This note follows a nanobody (VHH) of 126 residues through successive mutations against the FAS-associated death domain protein-like target from Euarchontoglires. FADD, the protein it resembles, is an adaptor that links death receptors to caspase activation. The sequence used may represent one domain of the target.

All structures and all statements about binding here come from computation, not from experiments.

Target sequence: TALYCSAPSFLDLRAAFDIVCDHIGRDWRRLARQLKVSDTRIDGIEERYPRSLMERVRESLRIWKDAEREKATVERLVEALRACQMNLVADLVEEEQQARASRRESEAVSSMSWD

Starting binder sequence: QVQLVESGGGPVEAGGSLRLSCAASGRTSDIYVMAWFRQAPGKEREFLSVLLWDTGKTSIADSVKGRFTMSRDPAKITVYLQMNGLKPEDTAVYYCAASTEKGGLSDDYLQELDDWGQGTQVTVSS

Structure prediction before any mutation:
Amino acid sequence: TALYCSAPSFLDLRAAFDIVCDHIGRDWRRLARQLKVSDTRIDGIEERYPRSLMERVRESLRIWKDAEREKATVERLVEALRACQMNLVADLVEEEQQARASRRESEAVSSMSWD
Amino acid sequence: QVQLVESGGGPVEAGGSLRLSCAASGRTSDIYVMAWFRQAPGKEREFLSVLLWDTGKTSIADSVKGRFTMSRDPAKITVYLQMNGLKPEDTAVYYCAASTEKGGLSDDYLQELDDWGQGTQVTVSS
């Protein structure tokens, strides 16, 4: 059960990352700093991905996830987004998480009824 | 370049309601977001709401949440701001803004959207 419980939470975070990557754009540095990615790392990200804001965002999130491990949660990402005044993006992430939770509950009920 | 024309402003009594419209024209095929702002005399421009064009999803500033709502009519390429429970402190020029570039959605970034309307005056009497 632990392995499967971890898999849904990883997929939830990945879905949140996709939304953030689509909408952060030029605000990627502000978000990265809010997630405590160092200025040295931020400069390296920009140098590595000079033509893709999406890749800069994705790499920033990956660095954060790797540094925080189990503490890198969707809830903490939403808190960072709101601290950066990115409330629409935070709302989109929260709605997606609610939809995914509802989908899992509906599928579980359906599976049990087949027995 | 997107041209934006606001309408629907005017005088209204406290407690009343008003619906503002903003019609977009020109190069509208790639609109990413549309937004509403207001500016009272002597104050900085205040963000009110933003709408993500492809889904119609909106976010409303806390200061007006519960009283103002934003919506769209995609066929007319028009957004609306429904304002209920109006107060004298809502008196301001209301602006519509839009952008076709995917960018940040922070409140600070939204102040720098590409295209802005001329504004429509809302005056709430006590």

Residues are numbered sequentially along each chain, not by an antibody scheme. The modelled starting design sat on a target surface made of the helical residues D22 to I24, R30 and C84 to E95, with the loop residues G25 to D27, Q85 and M86 between them. From CDR1, binder Y32 packed against target H23 and hydrogen-bonded to it. From CDR2, V50, L52 and S59 lay against target L88 or its neighbours H23 and L92, while K57 formed a salt bridge with target E95. CDR3 supplied the rest: L105 packed against target H23, L88 and V89, S106 hydrogen-bonded to target D27, D107 met target Q85, D108 formed a salt bridge with target R30, and Y109 covered target R26. Each step below was compared with the running best, which at first was this design.

### Step 1: G104R

G104 in CDR3 was replaced by arginine. The glycine made only marginal contact with target H23, I24, G25, R26 and D27. The G104R variant was built from the running best; toward the target, it was predicted to be neither stronger nor weaker, and the running best was kept. The new side chain packed against target R26, but placed like charge beside it. Added contact and charge repulsion may have roughly cancelled.

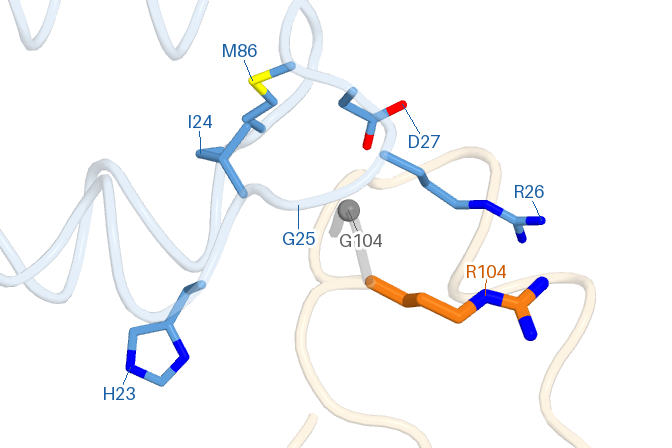
G104R in close-up, with the old side chain in gray, the new one in orange and target residues, including H23, R26 and D27, in blue. Dashes in these pictures mark polar contacts in a single prediction; the text follows the consensus of the predictions, so the two can differ.

### Step 2: Y32P and Y109H

Two binder tyrosines were changed together. Y32 in CDR1 packed against target H23 and hydrogen-bonded to it; Y109 in CDR3 packed against target R26. Against the target, the Y32P and Y109H variant was predicted to perform worse than the running best, and was dropped. No reliable pose emerged, so new contacts could not be read. Proline has no aromatic ring to offer H23, which may have contributed, but the pair does not show which mutation mattered.

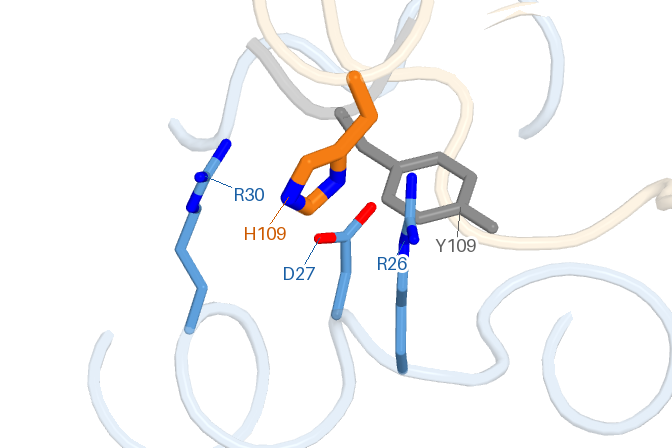
Y109H in close-up, with target residues R26, D27 and R30.

### Step 3: L105N

L105 in CDR3 packed against target H23, L88 and V89, and its backbone hydrogen-bonded to target D27. Asparagine took its place. With L105N assessed, the binder was predicted to underperform the running best by a wide margin, and the mutation was not kept. The model gave no trustworthy pose. Asparagine is polar and gives up leucine's greasy surface, a plausible cost beside L88 and V89.

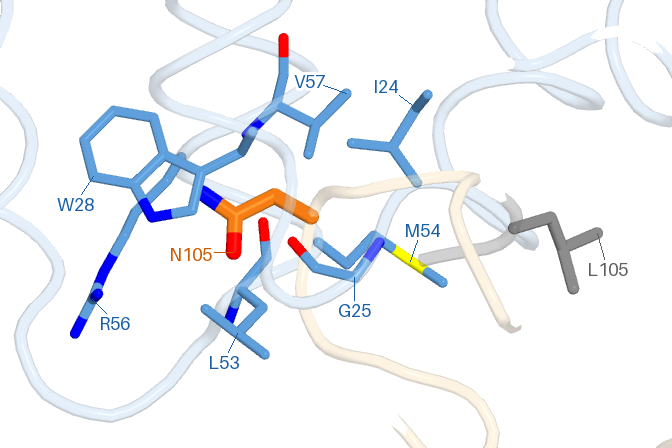
L105N laid onto the earlier design's pose, with nearby target residues including I24, G25, W28 and L53.

### Step 4: G103K and D108G

Both mutations fell in CDR3. G103 only grazed target H23, I24, G25 and R26, whereas D108 held a salt bridge with target R30. Incorporating G103K and D108G was not expected to alter affinity, and the running best stood. K103 packed against target R26 and shared a backbone-to-backbone hydrogen bond with it, despite the like charges. G108 made no lasting contact, and binder S59 gained a hydrogen bond to target D91. The gains may have offset the lost salt bridge, though the pair leaves this open.

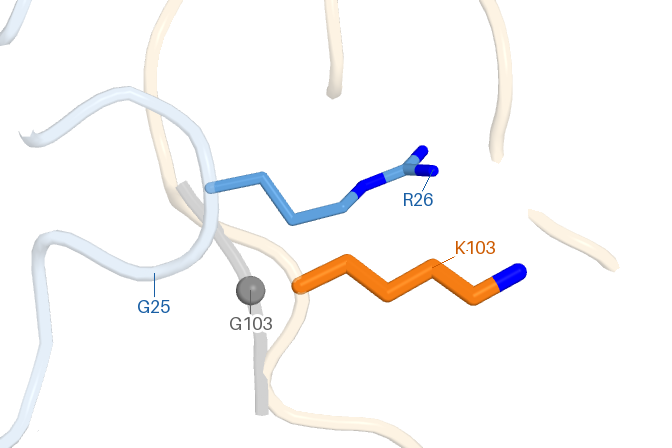
G103K in close-up, with target residues G25 and R26.

### Step 5: Y32E

Y32, still packed against and hydrogen-bonded to target H23, was replaced by glutamate. The Y32E variant was built from the running best; toward the target, it was predicted to be the weaker binder, and it was set aside. Its pose was too uncertain to interpret. Glutamate lacks an aromatic ring, so losing the flat surface against H23 is a likely part of the cost.

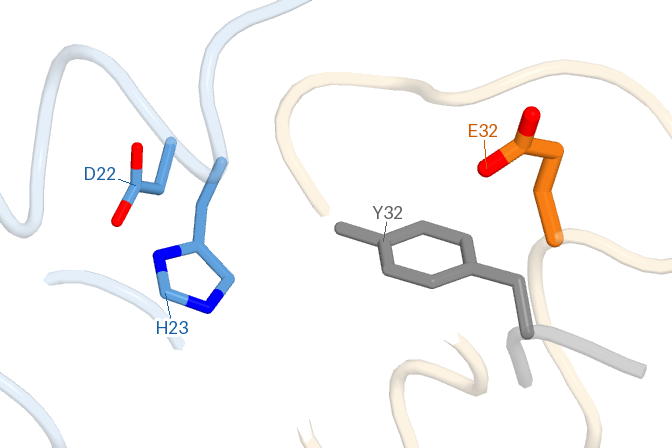
Y32E in close-up, with target residues D22 and H23.

### Step 6: L113A

L113, near the end of CDR3, had no lasting contact with the target. It was shortened to alanine. Against the target, the L113A variant was predicted to perform better than the running best, and it became the new running best. A113 did not touch the target either, so the contacts do not explain the gain.

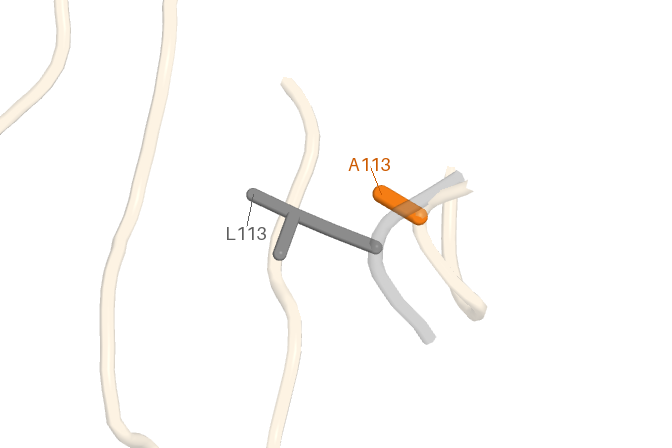
L113A in close-up, where no target residue lies close enough to be drawn.

### Step 7: S106F

In the running best, S106 sat near target D27, R30, C84, Q85 and M86 with only slight contact. Phenylalanine replaced it. With S106F assessed, the binder was predicted to underperform the running best, and serine was retained. F106 found no stable contact with the target, although binder S59 gained a hydrogen bond to target D91. The large ring may simply have been too bulky for this position.

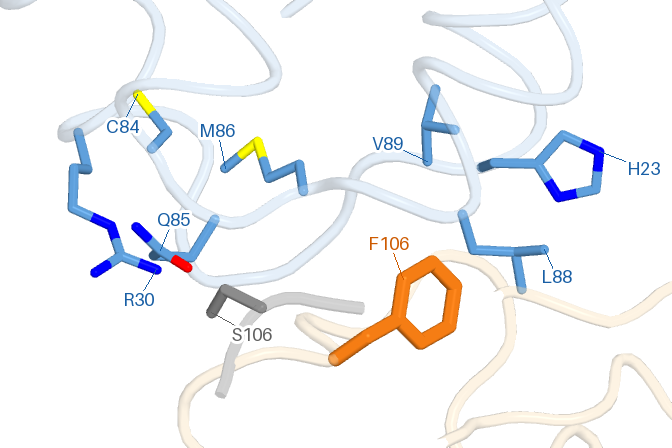
S106F in close-up, with target residues including R30, C84, Q85 and M86.

### Step 8: G104D

G104 now shared a backbone-to-backbone hydrogen bond with target I24. The mutation introduced aspartate. Incorporating G104D was expected to reduce affinity greatly, and it was not carried forward. No dependable pose was obtained, so the fate of that hydrogen bond is unknown. Added size alone is a poor explanation, since G104R had been predicted to be neutral; the cause remains open.

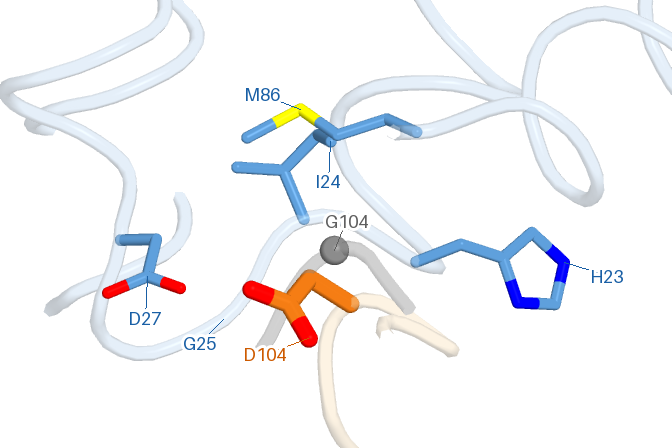
G104D in close-up, with target residues including H23, I24 and D27.

### Step 9: L52Y

L52 in CDR2 packed against target H23, L88 and L92. It was exchanged for tyrosine. The L52Y variant was built from the running best; toward the target, it was predicted to be by far the weaker binder, and leucine stayed. The modelled pose was not reliable. Tyrosine is larger and more polar than leucine, and may have suited this mostly hydrophobic patch less well.

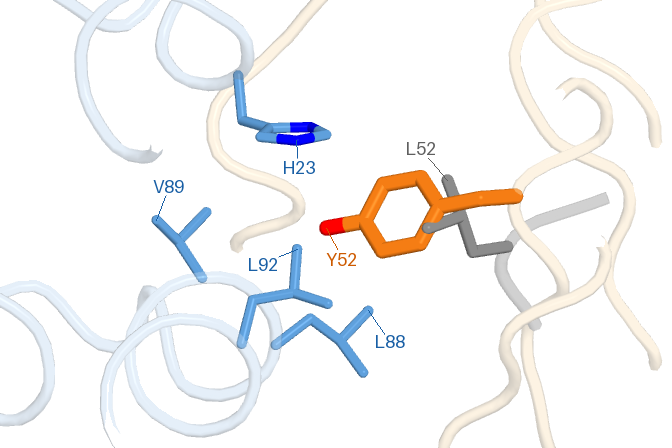
L52Y in close-up, with target residues H23, L88, V89 and L92.

### Step 10: E101W and S106L

E101 in CDR3 formed a salt bridge with target R26, while S106 remained in slight contact with target D27, R30, C84, Q85 and M86. Both were changed to hydrophobic residues. Against the target, the E101W and S106L variant was predicted to perform far worse than the running best, and it was rejected. The pose could not be trusted. Tryptophan carries no charge with which to pair with R26, a probable loss, but the two mutations were not separated.

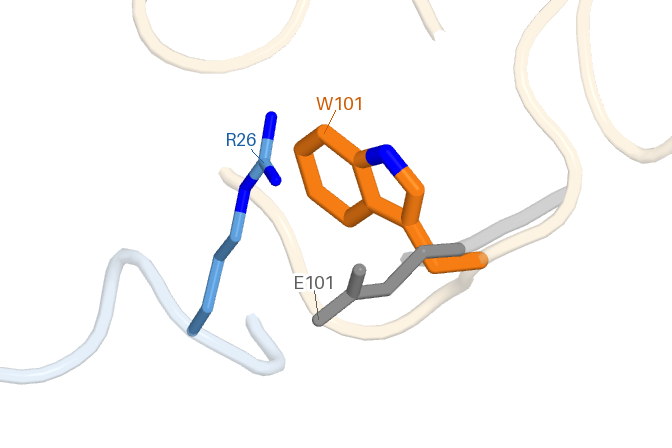
E101W laid onto the earlier design's pose, with target residue R26.

### Step 11: D107P

D107 in CDR3 brushed target Q85 without settling against it. Proline was substituted. With D107P assessed, the binder was predicted to outperform the running best, and the mutation was carried forward. P107 packed against target Q85. The firmer contact may have helped, and the aspartate's charge had no evident partner on the target to lose.

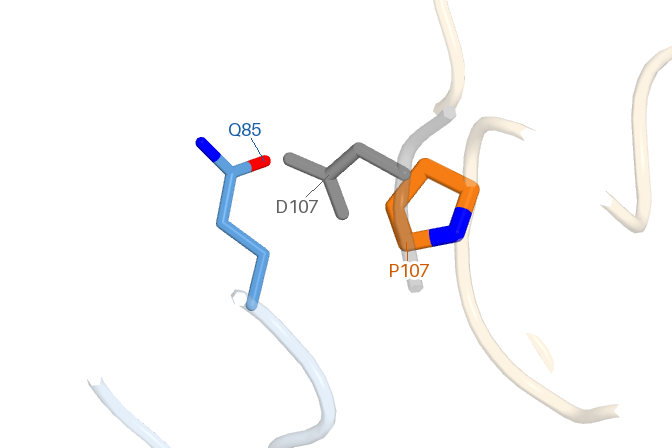
D107P in close-up, with target residue Q85.

### Step 12: Y32K and D108E

Y32 again packed against and hydrogen-bonded to target H23, and D108 formed its salt bridge with target R30. Incorporating Y32K and D108E was expected to reduce affinity, and neither was kept. E108 preserved the salt bridge, but K32 had no lasting contact with the target. Elsewhere, L52 reached target L88, K102 reached H23 and G104 regained its backbone bond to I24, while G103 lost one to R26 and L105 lost V89. The missing aromatic ring at position 32 is the likelier liability, though the pair does not prove it.

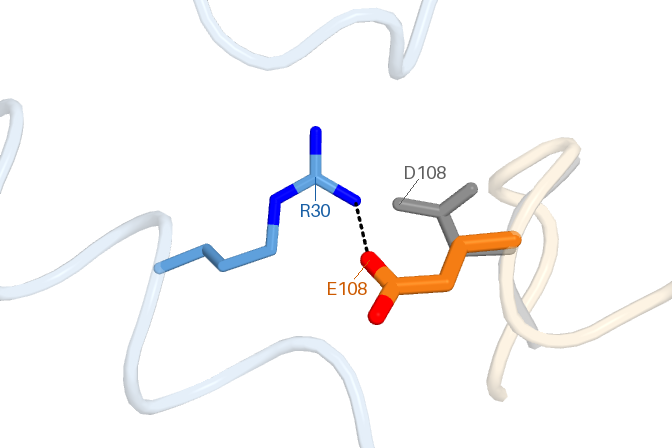
D108E in close-up, with target residue R30.

### Step 13: P107Y and Y109D

P107 packed against target Q85, and Y109 against target R26. Both were replaced at once. The P107Y and Y109D variant was built from the running best; toward the target, it was predicted to be much the weaker binder, and it was dropped. Y107 still packed against Q85. D109 gained a salt bridge with R26 but stood near the like-charged target D27, and G103 lost its backbone bond to R26. Repulsion from D27 may have outweighed the new salt bridge, though the mutations were not tested apart.

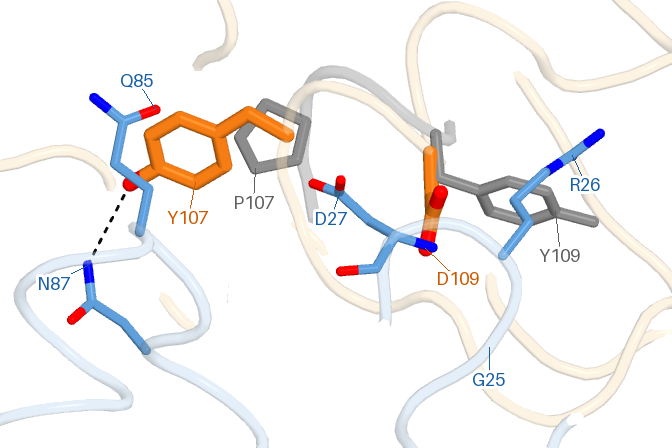
P107Y and Y109D in close-up, with target residues including R26, D27 and Q85.

### Step 14: T58M and S59Y

In CDR2, T58 lay at the margin of target L88 and D91, and S59 packed against target L88. Both gained larger side chains. Against the target, the T58M and S59Y variant was predicted to perform better than the running best, which it replaced. M58 stayed marginal. Y59 packed against target N87 and L88 and hydrogen-bonded to N87, while L52 also gained contact with L88. Tyrosine's larger aromatic surface may account for much of the gain, but this step did not isolate it.

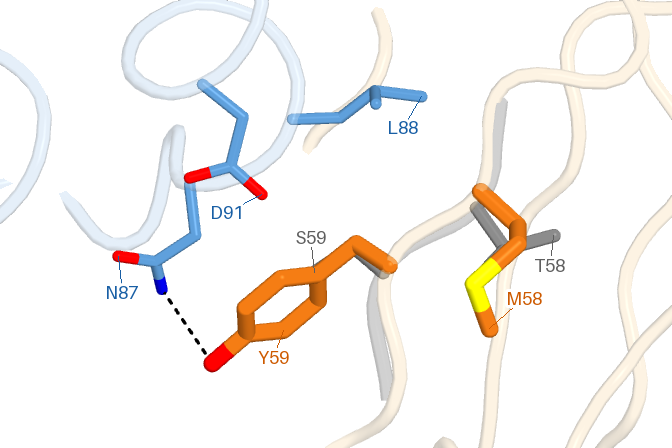
T58M and S59Y in close-up, with target residues N87, L88 and D91.

### Step 15: Y32R

Y32 kept its packing and hydrogen bond with target H23. Arginine was placed there. With Y32R assessed, the binder was predicted to underperform the running best by a large margin, and tyrosine was kept. R32 made no lasting contact, and G103 lost its backbone bond to target R26. As with the other replacements at this position, the aromatic ring was gone, which probably mattered.

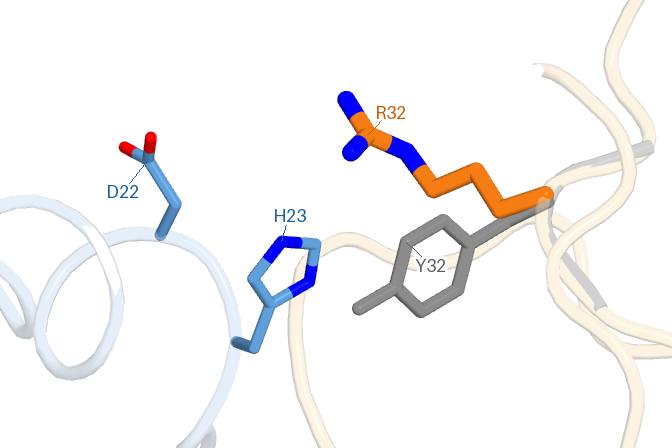
Y32R in close-up, with target residues D22 and H23.

### Step 16: L105D

L105 packed against target H23, L88 and V89. Aspartate replaced it. Incorporating L105D was expected to boost affinity, and the variant became the running best. The D105 side chain hydrogen-bonded to the target backbone at N87, L88 and V89, and packed against M86 and L88. K102 gained bonds to D22 and R26, and E101 packed against R26; L52 lost L92, and G103 lost its bond to R26. The new polar contacts may have repaid the lost hydrophobic ones. Why asparagine fared so poorly here in the starting design is not explained.

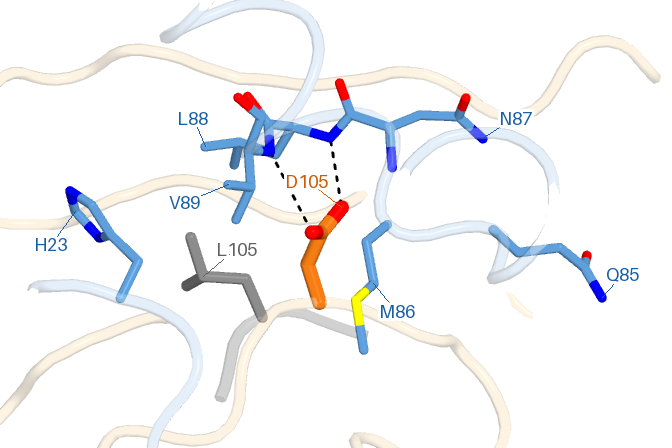
L105D in close-up, with target residues including N87, L88 and V89.

### Step 17: E101D and G103K

E101 packed against target R26 and formed a salt bridge with it, and G103 shared a backbone-to-backbone hydrogen bond with target I24. Both were altered. The E101D and G103K variant was built from the running best; toward the target, it was predicted to be far the weaker binder, and it was discarded. No confident model was available to show the new contacts. Aspartate keeps the charge but is shorter, so it may have reached R26 less well; the share owed to each mutation is unknown.

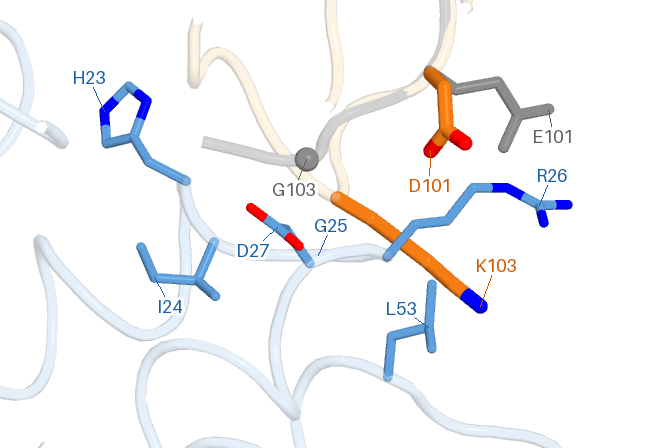
E101D and G103K laid onto the earlier design's pose, with target residues including I24, R26 and D27.

### Step 18: Y59L

Y59 packed against target N87 and L88. Leucine was put in its place. Against the target, the Y59L variant was predicted to perform far worse than the running best, so tyrosine remained. The pose was unreliable. Leucine is hydrophobic but has neither the aromatic ring nor the hydroxyl of tyrosine, and one or both may be needed beside N87.

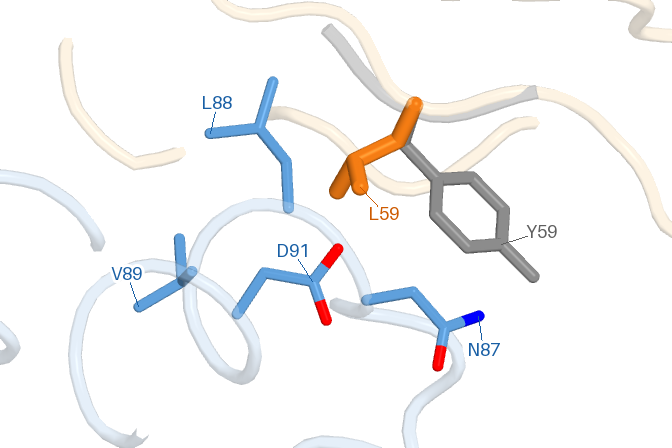
Y59L laid onto the earlier design's pose, with target residues N87, L88, V89 and D91.

### Final design and what the target favors

The best design overall was the one reached at L105D. It combined L113A, D107P, T58M, S59Y and L105D, and was predicted to bind far better than the starting design, with a confidently modelled interface.

Final binder sequence: QVQLVESGGGPVEAGGSLRLSCAASGRTSDIYVMAWFRQAPGKEREFLSVLLWDTGKMYIADSVKGRFTMSRDPAKITVYLQMNGLKPEDTAVYYCAASTEKGGDSPDYLQEADDWGQGTQVTVSS

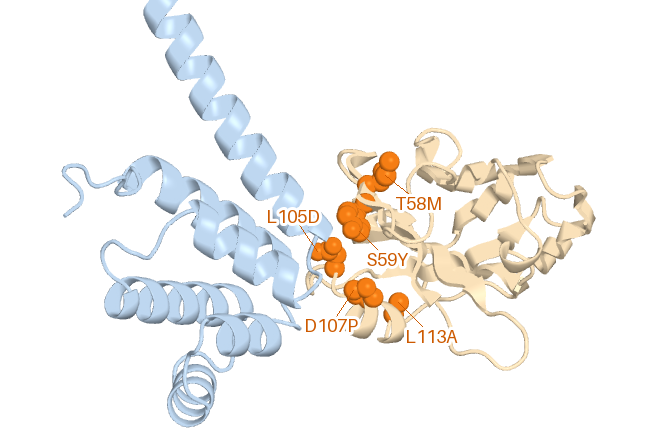
The whole final complex, with the target in pale blue, the binder in pale orange and the side chains that differ from the start as orange spheres.

The predictions favor a binder that keeps an aromatic tyrosine at position 32 against target H23; proline, glutamate, lysine and arginine all fared worse there, two of them in pairs. Around target L88, they favor leucine at 52 and tyrosine at 59, where leucine was much worse. V50 also packed there, and K57 paired with target E95, but neither was varied.

In CDR3, position 105 favored aspartate, whose side chain bonded to the target backbone from N87 to V89; asparagine had failed there in an earlier background. Glutamate at 101 suits the positive charge of target R26, although both of its replacements were tested only in pairs. Proline at 107 suits Q85. Tyrosine at 109 appears worth keeping beside R26, again on evidence from pairs alone.

Some positions call for restraint. A small residue at 106 looks safest, since phenylalanine was worse and leucine failed in a pair. Glycine at 104 can bond through its backbone; arginine was tolerated, but aspartate was strongly disfavored. Lysine at 103 gave mixed results in pairs, so glycine is the cautious choice. The salt bridge from D108 to R30 seems dispensable, as its loss alongside G103K left predicted binding unchanged. Finally, the gain from alanine at 113 shows that a residue without target contact can still matter to the prediction, for reasons the contacts do not reveal.